# Substitutions in a nanobody against an Actinomycetes VOC family protein

The target is a VOC family protein from Actinomycetes: MLFTPGPGAERLASVAATLTVDDLSATQELLTDLGAEIVAPITVTPNGRRLIARHPDGATFEYVSH

The starting nanobody, numbered sequentially along its chain, is: EVQLVESGGGLVQPGGSLRLSCAASGFISRRFLNAWYRQAPGKGRELVAGIFINGIAFYADSVKGRFTISRDNAKNTLYLQMNSLRPEDTAVYYCAATGGLSASGNSAQTYWGQGTLVTVSS

Every structure and every verdict on binding here is a prediction from a modeled interface, not a measurement.

1. Ser102Ile, in the nanobody's CDR3, ranks about level with the starting design, which remains the reference. Serine only grazes the target's Asp57, Ala59 and Phe61, whereas isoleucine rests against target His55 and Phe61 and makes a backbone hydrogen bond to His55. The binder's neighboring Leu101 trades target Phe61 for Leu31, Leu34 and Pro56, while CDR2 loses contacts with target Leu30 and Leu34. The gains and losses may simply cancel.

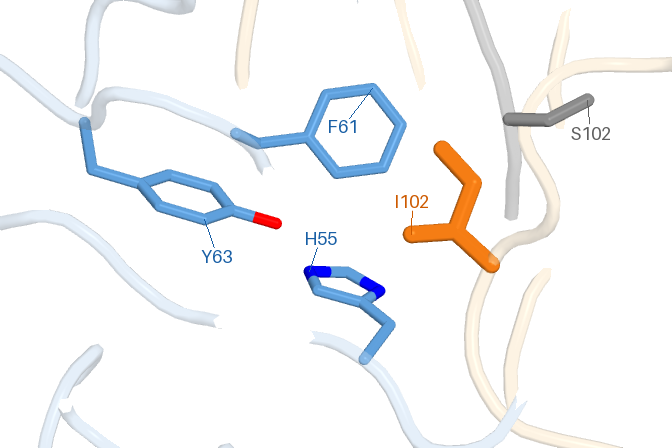
Ser102Ile near target His55, Phe61 and Tyr63, with the old side chain in gray, the new one in orange and target residues in blue. Throughout, dashed lines are the polar contacts of just the one model drawn; a bond that most other predictions lack is treated as absent in the text.

2. Phe52Ser, in CDR2, is predicted to bind more weakly than the reference. The phenylalanine ring lies against Thr27, Leu30, Leu31 and Leu34, a largely nonpolar helical surface of the target. With serine, the model cannot place the nanobody reliably, so there are no new contacts to inspect. A small polar side chain probably leaves that surface uncovered.

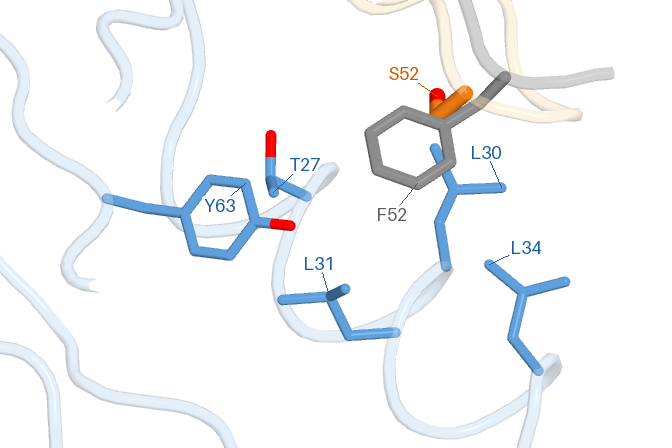
Phe52Ser overlaid on the reference pose, with target Thr27, Leu30, Leu31 and Leu34.

3. Ala57Lys, also in CDR2, leaves predicted binding essentially unchanged and is not kept. Alanine only brushes target Thr20 and Val21, and the much longer lysine does no more. Elsewhere, the binder's framework gains hydrogen bonds to target Thr18 and His66, but its Leu47 and Phe52 lose some packing, which may offset them.

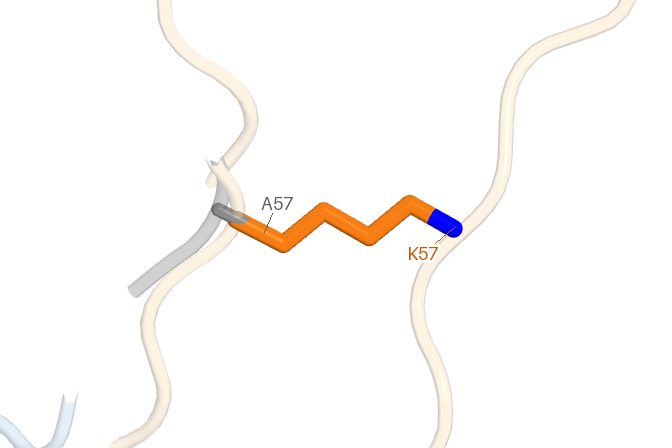
Ala57Lys, with no target residue near enough to be drawn.

4. Phe52Asp makes the nanobody less likely to bind, by the model. The ring that covers target Thr27, Leu30, Leu31 and Leu34 is again removed, and no dependable pose emerges. Burying a carboxylate among leucines is generally costly, but since uncharged serine also ranks lower, the loss of nonpolar bulk is the simpler explanation for both.

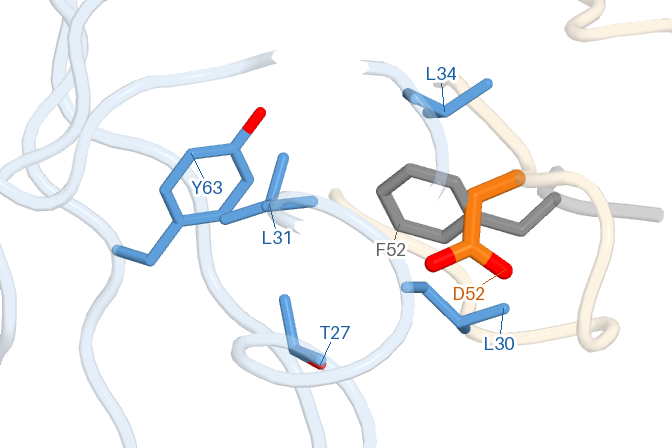
Phe52Asp overlaid on the reference pose, beside target Thr27, Leu30, Leu31 and Leu34.

5. Ile56Leu and Phe58Leu, made together in CDR2, rank about the same as the reference, which stays in place. Binder Ile56 contacts target Ala26 and Leu30, and its replacement keeps only Ala26. At position 58, leucine meets target Leu19 just as phenylalanine does. Both sites stay hydrophobic, which may be why the pair is tolerated, although a joint result cannot show whether each substitution is neutral.

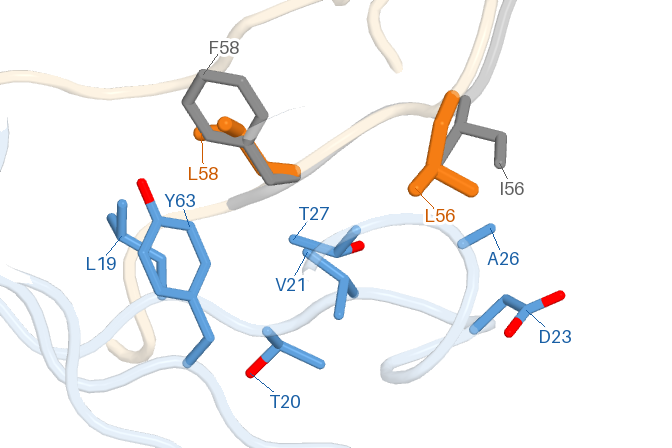
Ile56Leu and Phe58Leu, with target residues including Leu19, Val21, Ala26 and Tyr63.

6. Asn54Leu, in CDR2, ranks lower. The asparagine sits against target Leu30, so leucine might seem a natural partner, yet the variant has no trustworthy pose. The contacts do not explain this. One possibility is that asparagine, which is common in tight turns, supports the shape of the loop.

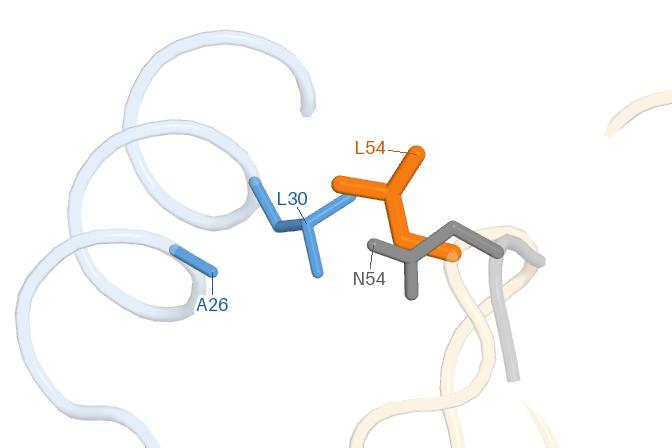
Asn54Leu overlaid on the reference pose, near target Ala26 and Leu30.

7. Gly100Arg, in CDR3, is predicted to bind far more tightly and becomes the reference. Glycine scarcely reaches target Asp57, whereas arginine lies against target Leu34 and hydrogen-bonds to the backbone of Asp33. Its long aliphatic stem and hydrogen-bonding tip seem well suited to this end of the helix. The pose also shifts: binder Leu33 meets target Leu34, and binder Phe58 adds target Val21 and Tyr63. In exchange, binder Phe52 leaves target Leu34, and binder Leu101 leaves target His55 and Phe61. The gain may therefore reflect the new seating as well as the arginine's own contacts.

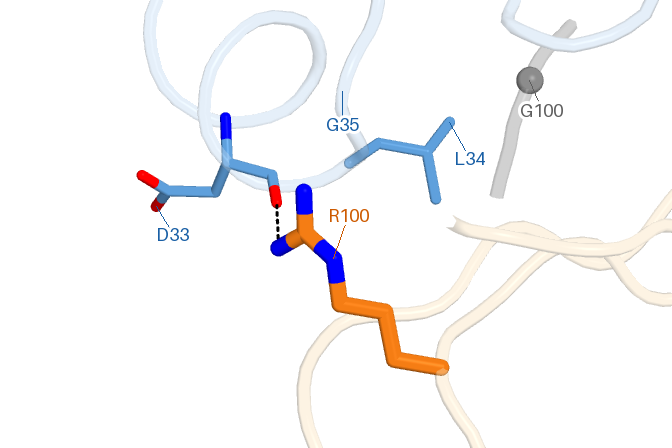
Gly100Arg with target Asp33, Leu34 and Gly35, the old binder overlaid on the new pose.

8. Phe32Pro in CDR1, combined with Phe52Leu in CDR2, ranks far lower. In the reference, binder Phe32 only skims target Leu34, while Phe52 covers target Thr27, Leu30 and Leu31. The variant cannot be positioned with confidence. Proline may distort CDR1, or leucine may cover the helix less well than a ring, and this round cannot separate the two.

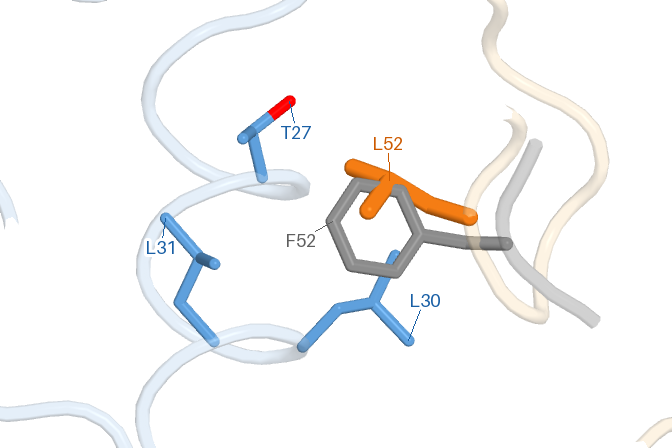
Phe52Leu overlaid on the reference pose, with target Thr27, Leu30 and Leu31.

9. With Ala108Gly, in CDR3, the nanobody is predicted to bind more weakly. The alanine methyl group rests on target Pro56, and glycine keeps no lasting contact. The binder's Leu33 and Thr98 also lose target Leu34, although its Phe52 regains it. Removing even a methyl group appears to matter here, through lost packing or a more flexible loop.

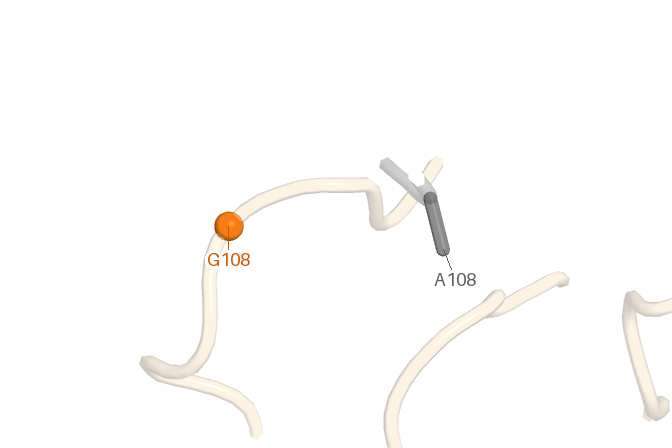
Ala108Gly, with the old binder overlaid on the new pose and no target residue close enough to draw.

10. Arg31Lys in CDR1 and Ala108Arg in CDR3 together make binding less likely, by the model. Binder Arg31 lightly touches target Asp33 and Leu34, while lysine has no consistent partner. Arginine at 108 contacts target Gly35 instead of Pro56, and binder Arg100 loses its hydrogen bond to the target's Asp33 backbone. A second bulky, positive residue may disturb Arg100, though either substitution could be responsible.

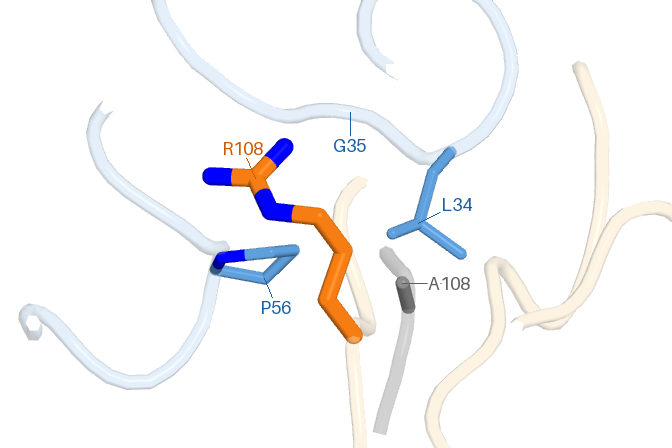
Ala108Arg beside target Leu34, Gly35 and Pro56.

11. Arg100His is predicted to bind far more weakly. It removes the arginine that bonds to the backbone of target Asp33 and leans on Leu34, and the model finds no convincing arrangement for the complex. Histidine is shorter, stiffer and mostly uncharged, so it probably cannot do both jobs.

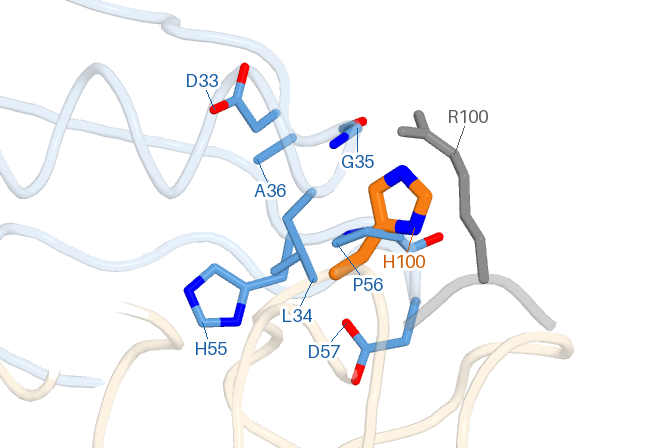
Arg100His overlaid on the reference pose, with target residues including Asp33, Leu34 and Pro56.

12. Ile56Tyr ranks far below the reference. The binder's isoleucine now contacts target Ala26, near the start of the helix, while the tyrosine variant yields no reliable pose. A plausible reading is that this site lacks room for a long, rigid ring with a polar tip.

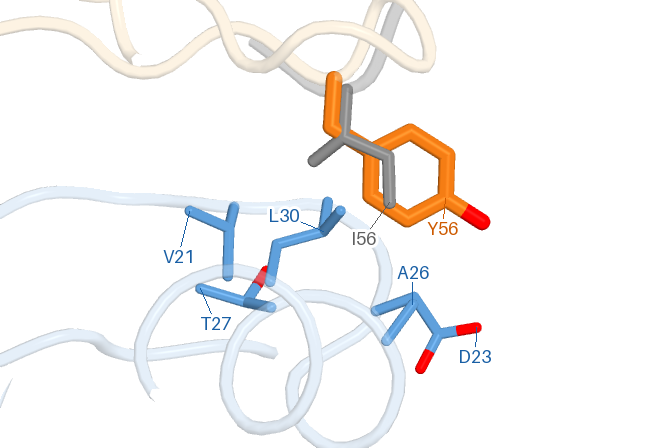
Ile56Tyr among target Val21, Asp23, Ala26, Thr27 and Leu30.

13. Ser29Leu in CDR1 and Ile53Ser in CDR2 make the nanobody more likely to bind, by the model, and both enter the reference. Position 29 has no persistent target contact before or after, and position 53 goes from none to a glancing touch on target Leu30. Elsewhere, binder Thr110 gains a hydrogen bond to target Asp57, while binder Ile56 loosens from target Ala26. The substituted residues' own contacts do not account for the gain. The effect may be indirect, and neither can be credited alone.

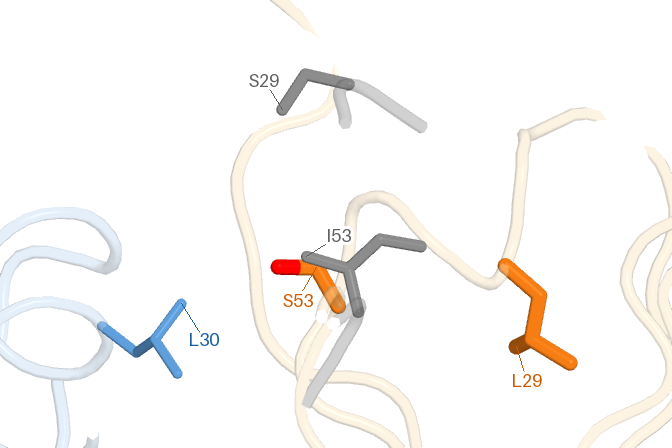
Ile53Ser and Ser29Leu, with target Leu30.

14. Thr98Trp, in CDR3, is far less likely to bind, by the model. Threonine fits against target Leu34 and Pro56, and with tryptophan the nanobody's placement becomes uncertain. The compact threonine probably fills the available space already, so a large indole would push the surfaces apart.

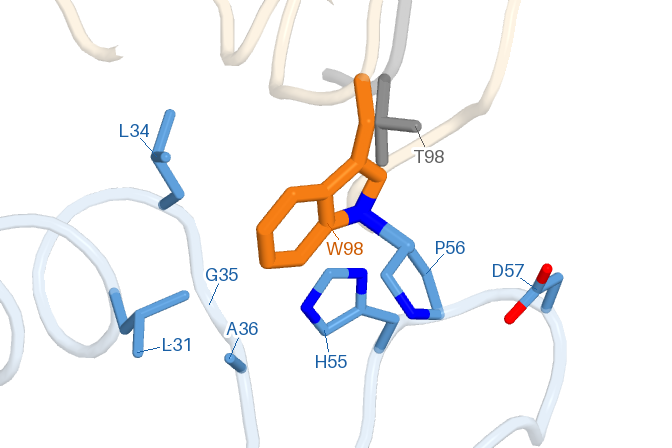
Thr98Trp with target residues including Leu31, Leu34, His55 and Pro56.

15. Ile56Leu, this time alone, is predicted to bind much more tightly and is carried into the reference. Isoleucine by now makes only marginal contact with target Val21, Asp23, Ala26, Thr27 and Leu30. Leucine settles against Val21 and Asp23, although binder Asn54 eases off target Leu30. Moving the branch one carbon outward seems to improve the fit without the bulk of tyrosine. The same substitution brings no gain in round 5, perhaps because Phe58Leu masks it there, or because the pose has not yet shifted.

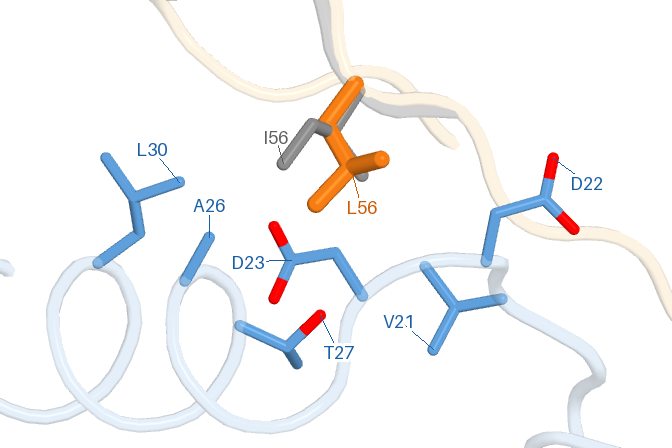
Ile56Leu with target residues including Val21, Asp23, Ala26 and Leu30.

16. Asn54Ile and Phe58Thr, both in CDR2, rank far lower. Binder Asn54 only grazes target Leu30 at this stage, but Phe58 spans Leu19, Val21 and Tyr63 on the target's strands. No credible pose is found for the variant. Threonine is probably too small to cover that patch, yet a hydrophobic replacement for Asn54 also ranks lower in round 6, so both substitutions may contribute.

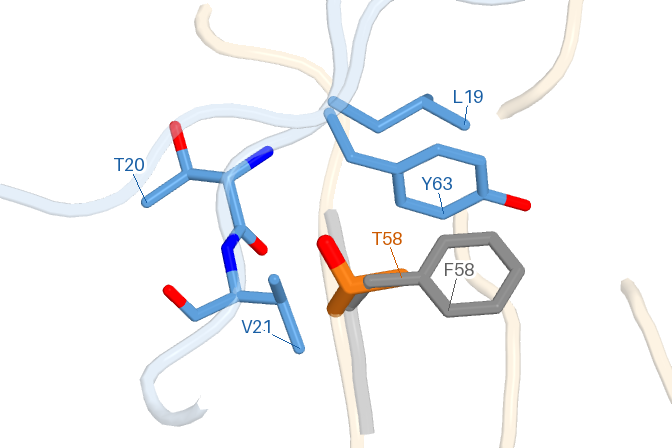
Phe58Thr overlaid on the reference pose, with target Leu19, Thr20, Val21 and Tyr63.

17. Ser102Asp and Ser107Ala, in CDR3, make no appreciable difference to predicted binding, and the reference stands. Neither position holds a stable contact with the target before or after, which probably explains why adding a charge and removing a hydroxyl matter so little.

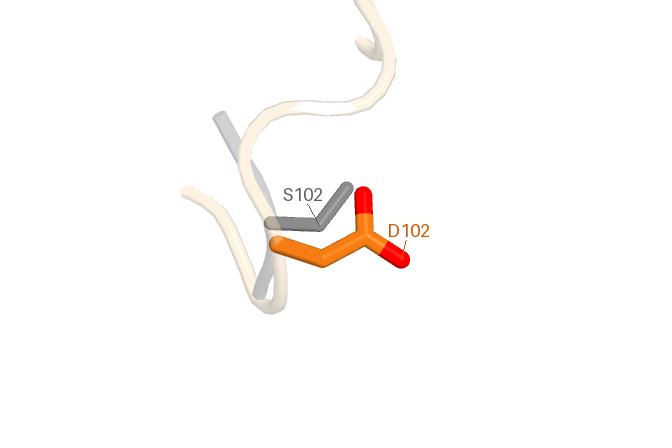
Ser102Asp, with no target residue within drawing range.

The best design is the reference from round 15, carrying Ser29Leu, Ile53Ser, Ile56Leu and Gly100Arg. It ranks far higher than the starting nanobody, and its interface is predicted with confidence.

Its sequence is: EVQLVESGGGLVQPGGSLRLSCAASGFILRRFLNAWYRQAPGKGRELVAGIFSNGLAFYADSVKGRFTISRDNAKNTLYLQMNSLRPEDTAVYYCAATGRLSASGNSAQTYWGQGTLVTVSS

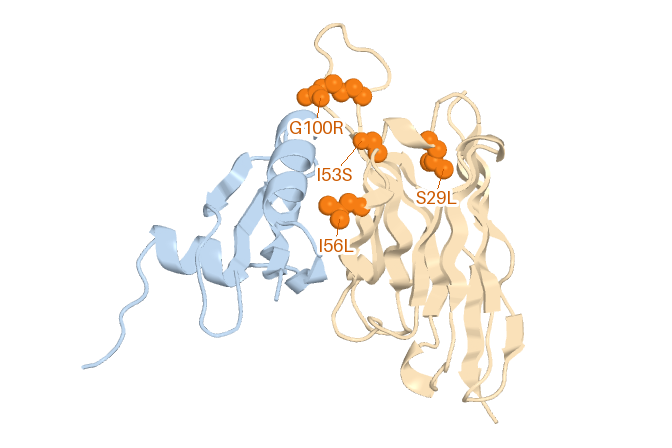
The final complex, with the target in pale blue, the binder in pale orange and side chains that differ from the start as orange spheres.

Against this target, the predictions favor a hydrophobic CDR2 face that covers both helix and strands. They favor keeping the aromatic Phe52 on target Thr27, Leu30 and Leu31, and placing leucine at 56 against target Val21 and Asp23. Position 58 appears to suit a sizable nonpolar side chain, with phenylalanine covering target Leu19, Val21 and Tyr63. The framework extends this surface: binder Leu47 meets target Leu19 and Phe61, while binder Tyr59 pairs backbone to backbone with target Thr20, against which binder Lys64 also rests.

Around the end of the target's helix and its Pro56 loop, the predictions favor arginine at binder position 100, reaching the backbone of target Asp33, with compact residues nearby. Binder Thr98 fits against target Leu34 and Pro56, binder Ala108 against Pro56, and binder Thr110 hydrogen-bonds to target Asp57. From CDR1, Leu33 adds cover for target Leu34. The binder's Leu29 and Ser53 are supported only as a pair.

The predictions disfavor small polar or acidic residues at binder position 52, large rings at 56 and 98, histidine or glycine at 100, and glycine at 108. They also caution against a hydrophobic replacement for Asn54. Overall, they favor side chains matched in size and shape to each site over bulk or hydrophobicity alone.